A binder for this phage tail assembly chaperone from Burkholderiales faces a largely helical site where greasy side chains lie among charged and amide groups. It has to cover the former without stripping the latter of hydrogen-bond partners.

Target sequence: MAKLTLQPKPEFKGTVEIPSAGDGLVTIEVTFIHRTKTQLDEFIKTRTGVDDHVSFMDMVSGWDLKDKFNEDNVKLLLENYISAAQVTFQRYVALLVDGKAKN

Starting nanobody: QVQLQESGGGLVQAGGSLRLSCAVSGITIRGTFLYWYRQAPGKQRELVAIIFSSDYAFYADSAKGRFTISRDNTKNTVYLQMDNLKPEDTAVYYCNAQKGPDSYWGQGTQVTVSS

Predicted complex (target, then binder):
Amino acid sequence: MAKLTLQPKPEFKGTVEIPSAGDGLVTIEVTFIHRTKTQLDEFIKTRTGVDDHVSFMDMVSGWDLKDKFNEDNVKLLLENYISAAQVTFQRYVALLVDGKAKN
Amino acid sequence: QVQLQESGGGLVQAGGSLRLSCAVSGITIRGTFLYWYRQAPGKQRELVAIIFSSDYAFYADSAKGRFTISRDNTKNTVYLQMDNLKPEDTAVYYCNAQKGPDSYWGQGTQVTVSS
Repeated sequence: MAKLTLQPKPEFKGTVEIPSAGDGLVTIEVTFIHRTKTQLDEFIKTRTGVDDHVSFMDMVSGWDLKDKFNEDNVKLLLENYISAAQVTFQRYVALLVDGKAKN
Repeated sequence: QVQLQESGGGLVQAGGSLRLSCAVSGITIRGTFLYWYRQAPGKQRELVAIIFSSDYAFYADSAKGRFTISRDNTKNTVYLQMDNLKPEDTAVYYCNAQKGPDSYWGQGTQVTVSS
């Protein structure tokens, strides 16, 4: 019996490797919001002019950091870790499209 | 070091076709995200197409049905096939490669579509 269902879970966990000056790549675990093909195409299409923290919170609904997951703390993450938005987006698409395993 | 070099641009009449190439050296394109952008005079740079690590492709509305992004991992090259070209496609076309936190740009190739 196949394990695949036609209705995937609305969220899934994944890891993101965040570049940290002096520490290399630091891994965090986040909760990603599932998107279908049509939803992902629309998400990508509409990124022009949207702030990184808004896009981040449209992909991510939670994390394993001690800090509370909210807008202020997302802004703080992205301010202090310059590539965090870029690497999170790349990981998000890879998990949705390639089905790559969690590290 | 990493270099991206676009080629294949030029002058073409409306309705014509061009194939852009972006030769990449210094990194392998296997497993990277590859982008085509364009910038017309006086306008902001806009996304045209993305090919993801799995060869899944995204197209901006202006490119859908007319443009095709592809890659050849053995030649370390990404392509943009542009068909049914229109004057509004006139722009400098840039390739961009992203691997983790790193982002690399080419210098661009001019595409001019005459009416």

Numbering is sequential along each chain and follows no antibody scheme. Every structure and outcome here is computed, and none has been measured.

## Step 1: positions 52 and 58

Replacing F to Y at position 52 and F to W at position 58, both in CDR2, gives a variant that underperforms the start in silico. The original rings rest on target I44, with F52 also against target V93 and F58 against target D41 and K45. The variant cannot be placed reliably, so neither larger ring can be blamed individually.

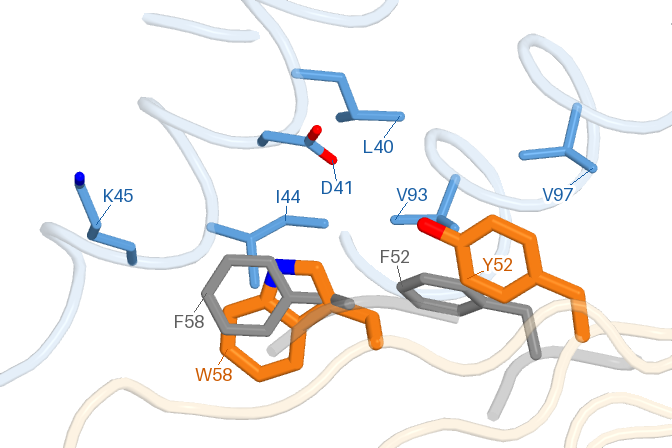
The replacements F to Y at 52 and F to W at 58 near target I44 and V93, with old side chains gray, new ones orange and target residues blue. The close-ups each come from a single predicted structure, whose polar contacts are dashed; a bond that most other predictions lack is treated as absent in the text.

## Step 2: position 53

S to I at position 53 in CDR2 is predicted to be damaging. The serine hydrogen-bonds to target D98. The variant has no dependable pose, but a branched hydrocarbon is plausibly a poor neighbour for that carboxylate.

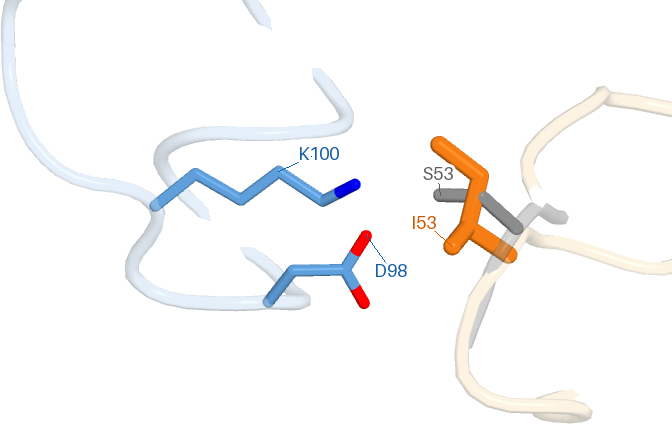
S to I at 53, overlaid on the earlier pose, near target D98 and K100.

## Step 3: positions 50 and 101

With I to V at position 50 and P to Q at position 101, the modelled interface deteriorates. Binder I50 in CDR2 only grazes target I44, whereas P101 in CDR3 sits against target P19 and V87 and hydrogen-bonds through its backbone to target Q86. The proline has more to lose, though the uncertain pose leaves the cause open.

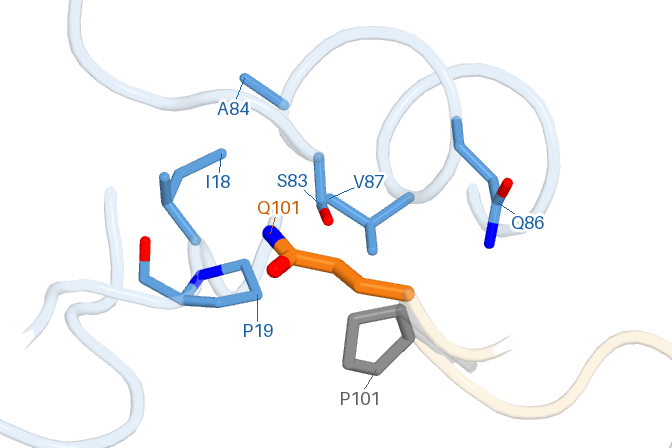
P to Q at 101, overlaid on the earlier pose, near target P19, Q86 and V87.

## Step 4: positions 99 and 101

K to L at position 99 with P to G at position 101 is predicted to destabilize the complex. Binder K99 hardly reaches target Q90. Glycine removes the ring that meets target P19 and V87 and may loosen CDR3, but no trustworthy pose emerges to confirm this.

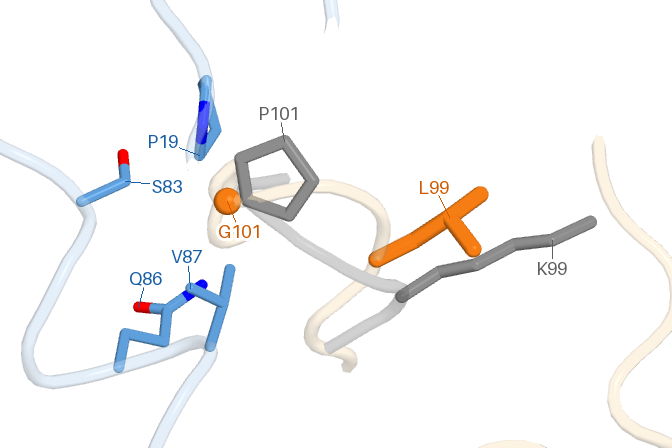
K to L at 99 and P to G at 101, overlaid on the earlier pose, near target P19, Q86 and V87.

## Step 5: positions 58 and 102

F to W at position 58 with D to G at position 102 outperforms the start in silico and becomes the running best. Tryptophan keeps the packing on target D41, I44 and K45 and adds hydrogen bonds to the side chain and backbone of D41, using a donor that phenylalanine lacks. In CDR3, G102 makes a backbone hydrogen bond to target Q86, which the aspartate only brushed. Binder Q98 also settles against target Q86, while binder Y56 loses its bond to target D41. Either replacement could supply the gain.

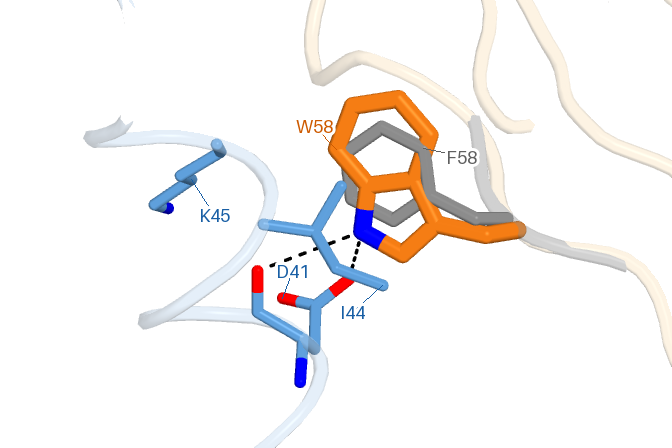
F to W at 58 beside target D41, I44 and K45.

## Step 6: positions 58 and 101

After W to N at position 58 and P to T at position 101, the nanobody is less likely to bind, by the model. No pose is well defined. Both new side chains can hydrogen-bond, but they probably cannot replace the rings that cover target I44 and V87.

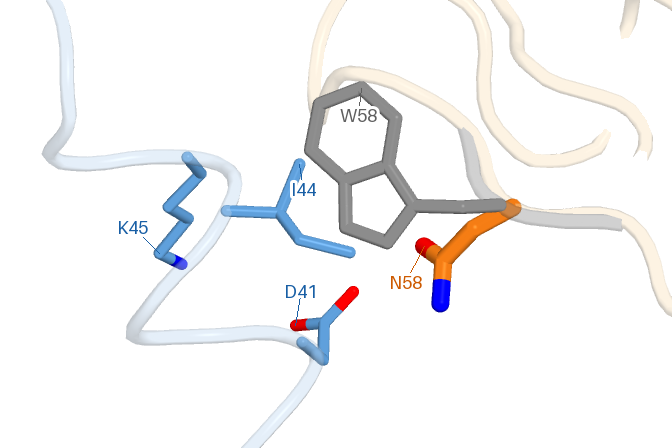
W to N at 58, overlaid on the earlier pose, near target D41, I44 and K45.

## Step 7: positions 52 and 56

F to Y at position 52 with Y to E at position 56 is predicted to be severely damaging. In the running best, F52 lies on target V93 and Y56 on target K37 and V97. Glutamate removes an aromatic face and brings negative charge near target D41, a possible explanation, although the edits are confounded and the placement is unreliable.

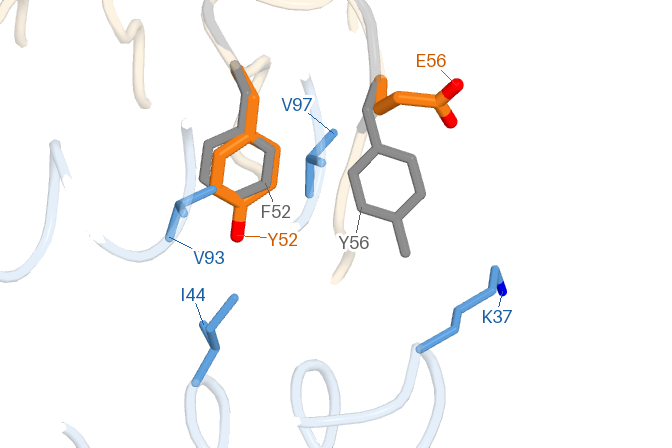
F to Y at 52 and Y to E at 56, overlaid on the earlier pose, near target K37, V93 and V97.

## Step 8: position 101

P to N at position 101 strongly underperforms the running best in silico and leaves no credible pose. This isolates the proline. Its nonpolar contact with target P19 and V87 probably matters, as may its rigidity in presenting the backbone to target Q86.

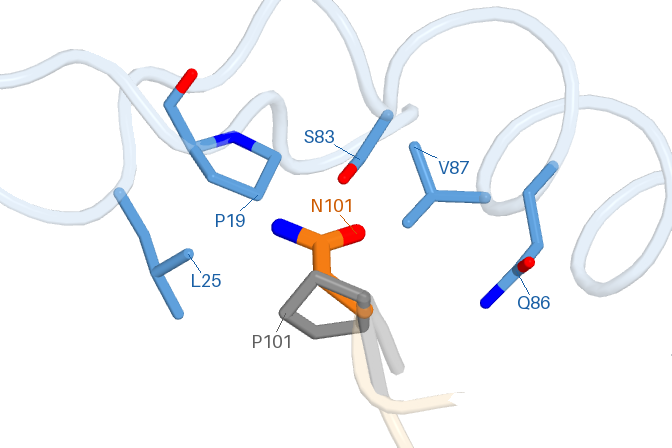
P to N at 101, overlaid on the earlier pose, near target P19, Q86 and V87.

## Step 9: position 101

The modelled interface deteriorates with P to D at position 101. The pose is again uncertain. Like asparagine, aspartate gives up the ring and offers polar atoms to a nonpolar patch; the contacts do not explain why it costs less.

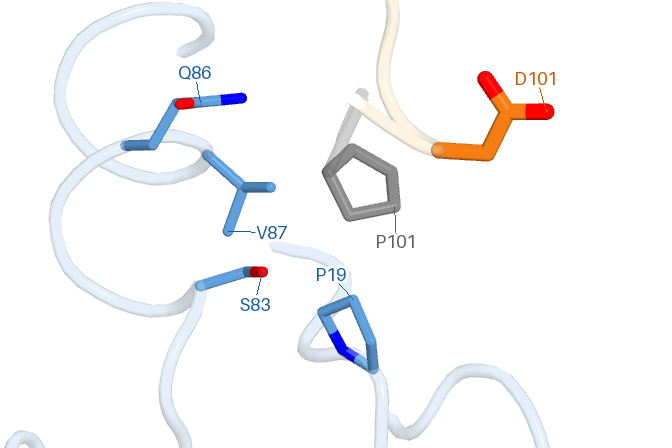
P to D at 101, overlaid on the earlier pose, near target P19, Q86 and V87.

## Step 10: positions 55 and 57

D to S at position 55 with A to T at position 57 is predicted to stabilize the complex greatly, and both are carried forward. Neither old CDR2 residue has a steady contact, and the new ones merely skim the target, S55 at V97 and T57 at K37 and D41.

Their neighbours shift more. Binder I50 now packs on target I44, and F52 moves from target V93 to A94 and V97. Binder Y56 leaves target K37, and binder Q98 loses its hydrogen bond to target Q90. Reseating the loop, or removing a charge near the target's aspartates, may account for the gain.

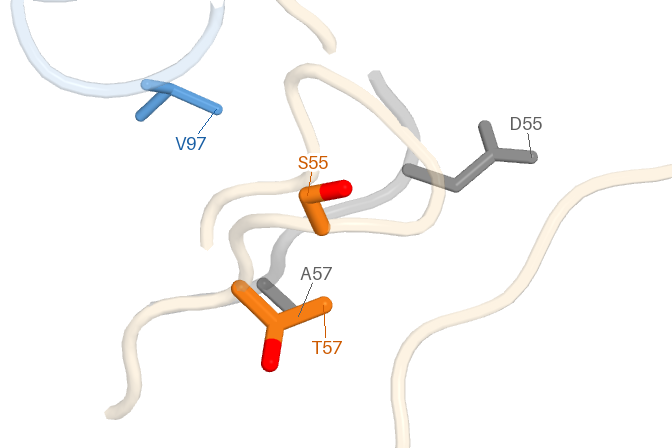
D to S at 55 and A to T at 57, with target V97.

## Step 11: position 52

F to Y at position 52 is predicted to be advantageous and joins the running best. Phenylalanine covers target A94 and V97; tyrosine extends this to V93 and D98 and hydrogen-bonds to D98. A hydroxyl-tipped ring suits a nonpolar patch with an acidic rim. Its setbacks in steps 1 and 7 may reflect the accompanying replacements or the earlier loop arrangement.

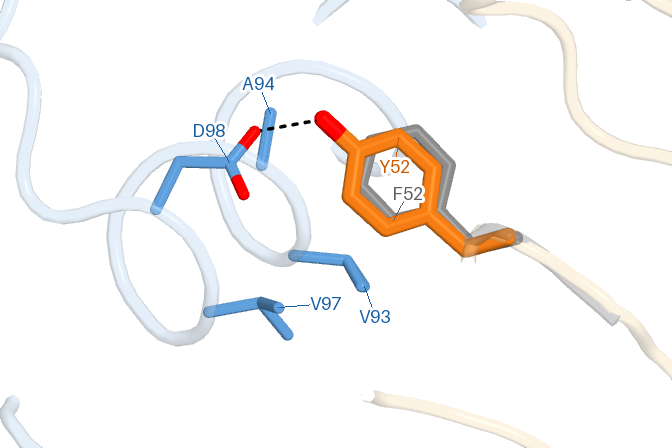
F to Y at 52 beside target V93, A94, V97 and D98.

## Step 12: positions 55 and 56

S to N at position 55 with Y to T at position 56 makes binding far less likely, by the model. S55 has only a glancing contact, but Y56 now spans target L40, I44 and V97 and hydrogen-bonds to target D41. Threonine is probably too short to do both, though the variant yields no reliable pose.

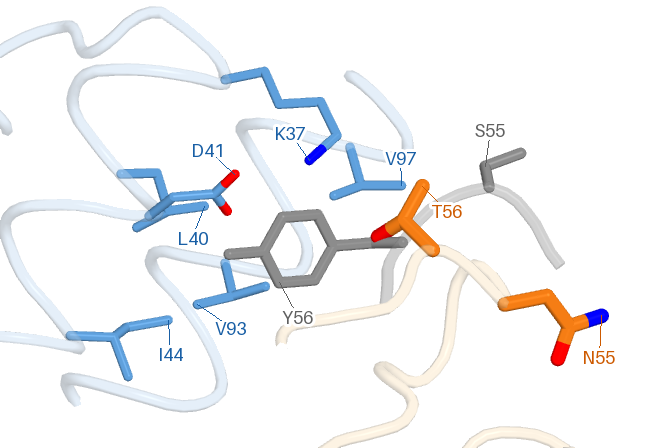
S to N at 55 and Y to T at 56, overlaid on the earlier pose, near target L40, D41, I44 and V97.

## Step 13: positions 52 and 102

Y to F at position 52 with G to N at position 102 underperforms the running best in silico. The ring retreats to target A94 and V97, losing the bond to target D98, and N102 forfeits the backbone bond to target Q86. The result agrees with step 11, and both losses may contribute.

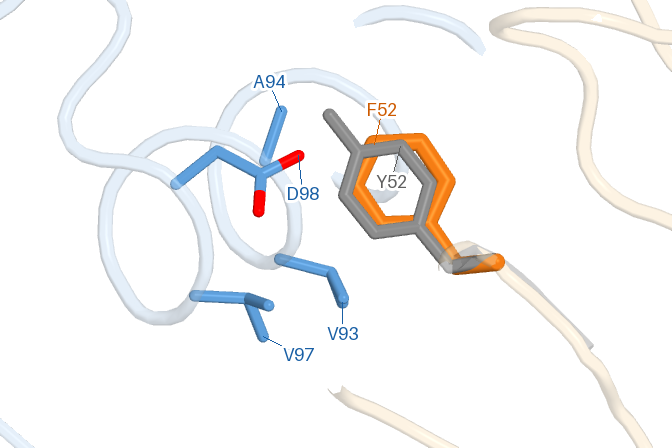
Y to F at 52 beside target V93, A94, V97 and D98.

## Step 14: positions 52 and 103

With Y to I at position 52 and S to A at position 103, the modelled interface deteriorates sharply. Isoleucine reaches only target V93, abandoning A94, V97 and D98. Binder position 103 is marginal to target Q86 before and after, so the lost tyrosine is the likelier cause.

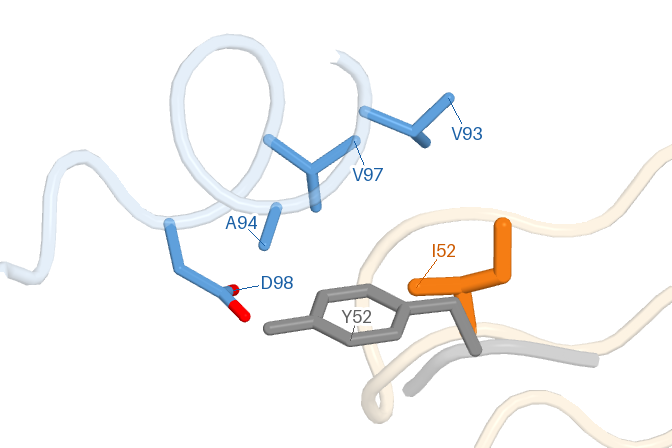
Y to I at 52 beside target V93, A94, V97 and D98.

## Step 15: positions 56 and 103

Y to H at position 56 with S to H at position 103 is predicted to destabilize the complex severely. The smaller, more polar ring may cover target L40, I44 and V97 poorly. Added bulk beside target Q86 could also hurt, and the unresolved pose cannot distinguish these causes.

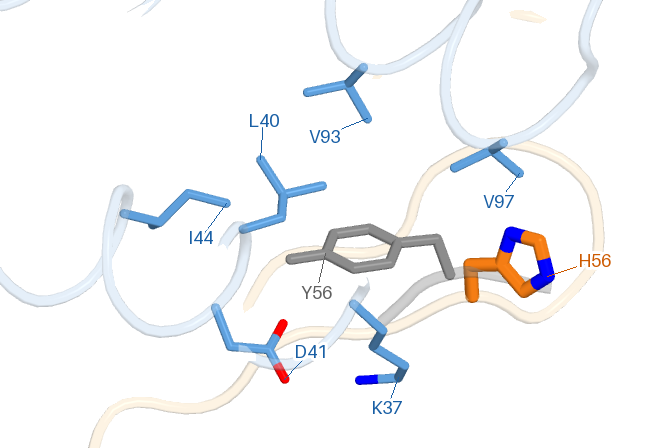
Y to H at 56, overlaid on the earlier pose, near target L40, D41, I44 and V97.

## Step 16: positions 58 and 102

W to F at position 58 with G to D at position 102 is predicted to be damaging. Phenylalanine retains the packing on target D41, I44 and K45 but loses the bond to the D41 backbone, while D102 loses the backbone bond to target Q86. This mirrors step 5, supporting the pair without separating its members.

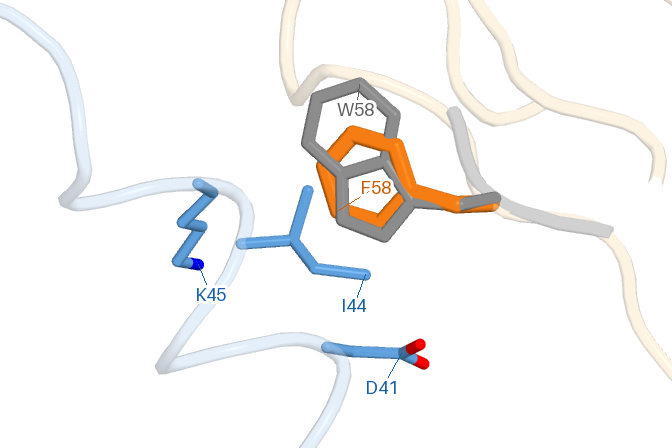
W to F at 58 beside target D41, I44 and K45.

## What the predictions favor

The best design comes from step 11 and carries Y52, S55, T57, W58 and G102. It far outperforms the start in silico, and its interface is modelled with confidence.

Final nanobody: QVQLQESGGGLVQAGGSLRLSCAVSGITIRGTFLYWYRQAPGKQRELVAIIYSSSYTWYADSAKGRFTISRDNTKNTVYLQMDNLKPEDTAVYYCNAQKGPGSYWGQGTQVTVSS

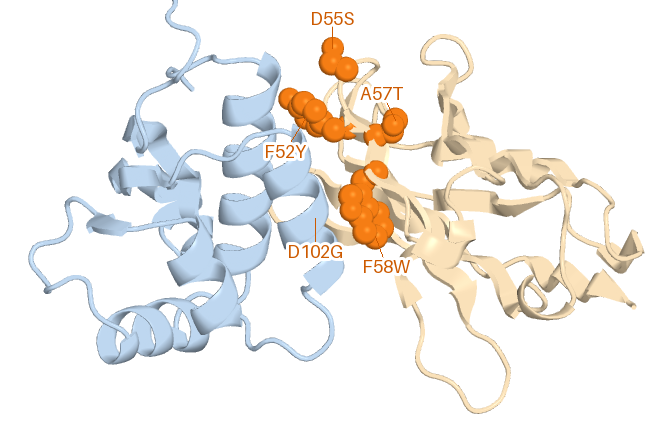
The final complex, with the target pale blue, the binder pale orange and side chains that differ from the start as orange spheres.

The predictions favor CDR2 aromatics that both cover nonpolar surface and donate a hydrogen bond. Binder Y52 covers target V93, A94 and V97 and bonds to D98, Y56 covers target L40, I44 and V97 and bonds to D41, and W58 covers target I44 and K45 and bonds to the D41 backbone. S55 and T57 are favored as a pair, perhaps for seating this loop. Binder F33 on target Q90 and V93, I50 on target I44 and the salt bridge from framework D61 to target K45 add support.

In CDR3, the model favors G100, P101 and G102, whose backbone engages target Q86 and Q90 while the proline rests on target P19 and V87. It disfavors polar substitutes for that proline and isoleucine at binder position 53. On the evidence of paired replacements, it also disfavors smaller side chains at binder positions 52, 56 and 58, and anything larger than glycine tried at 102.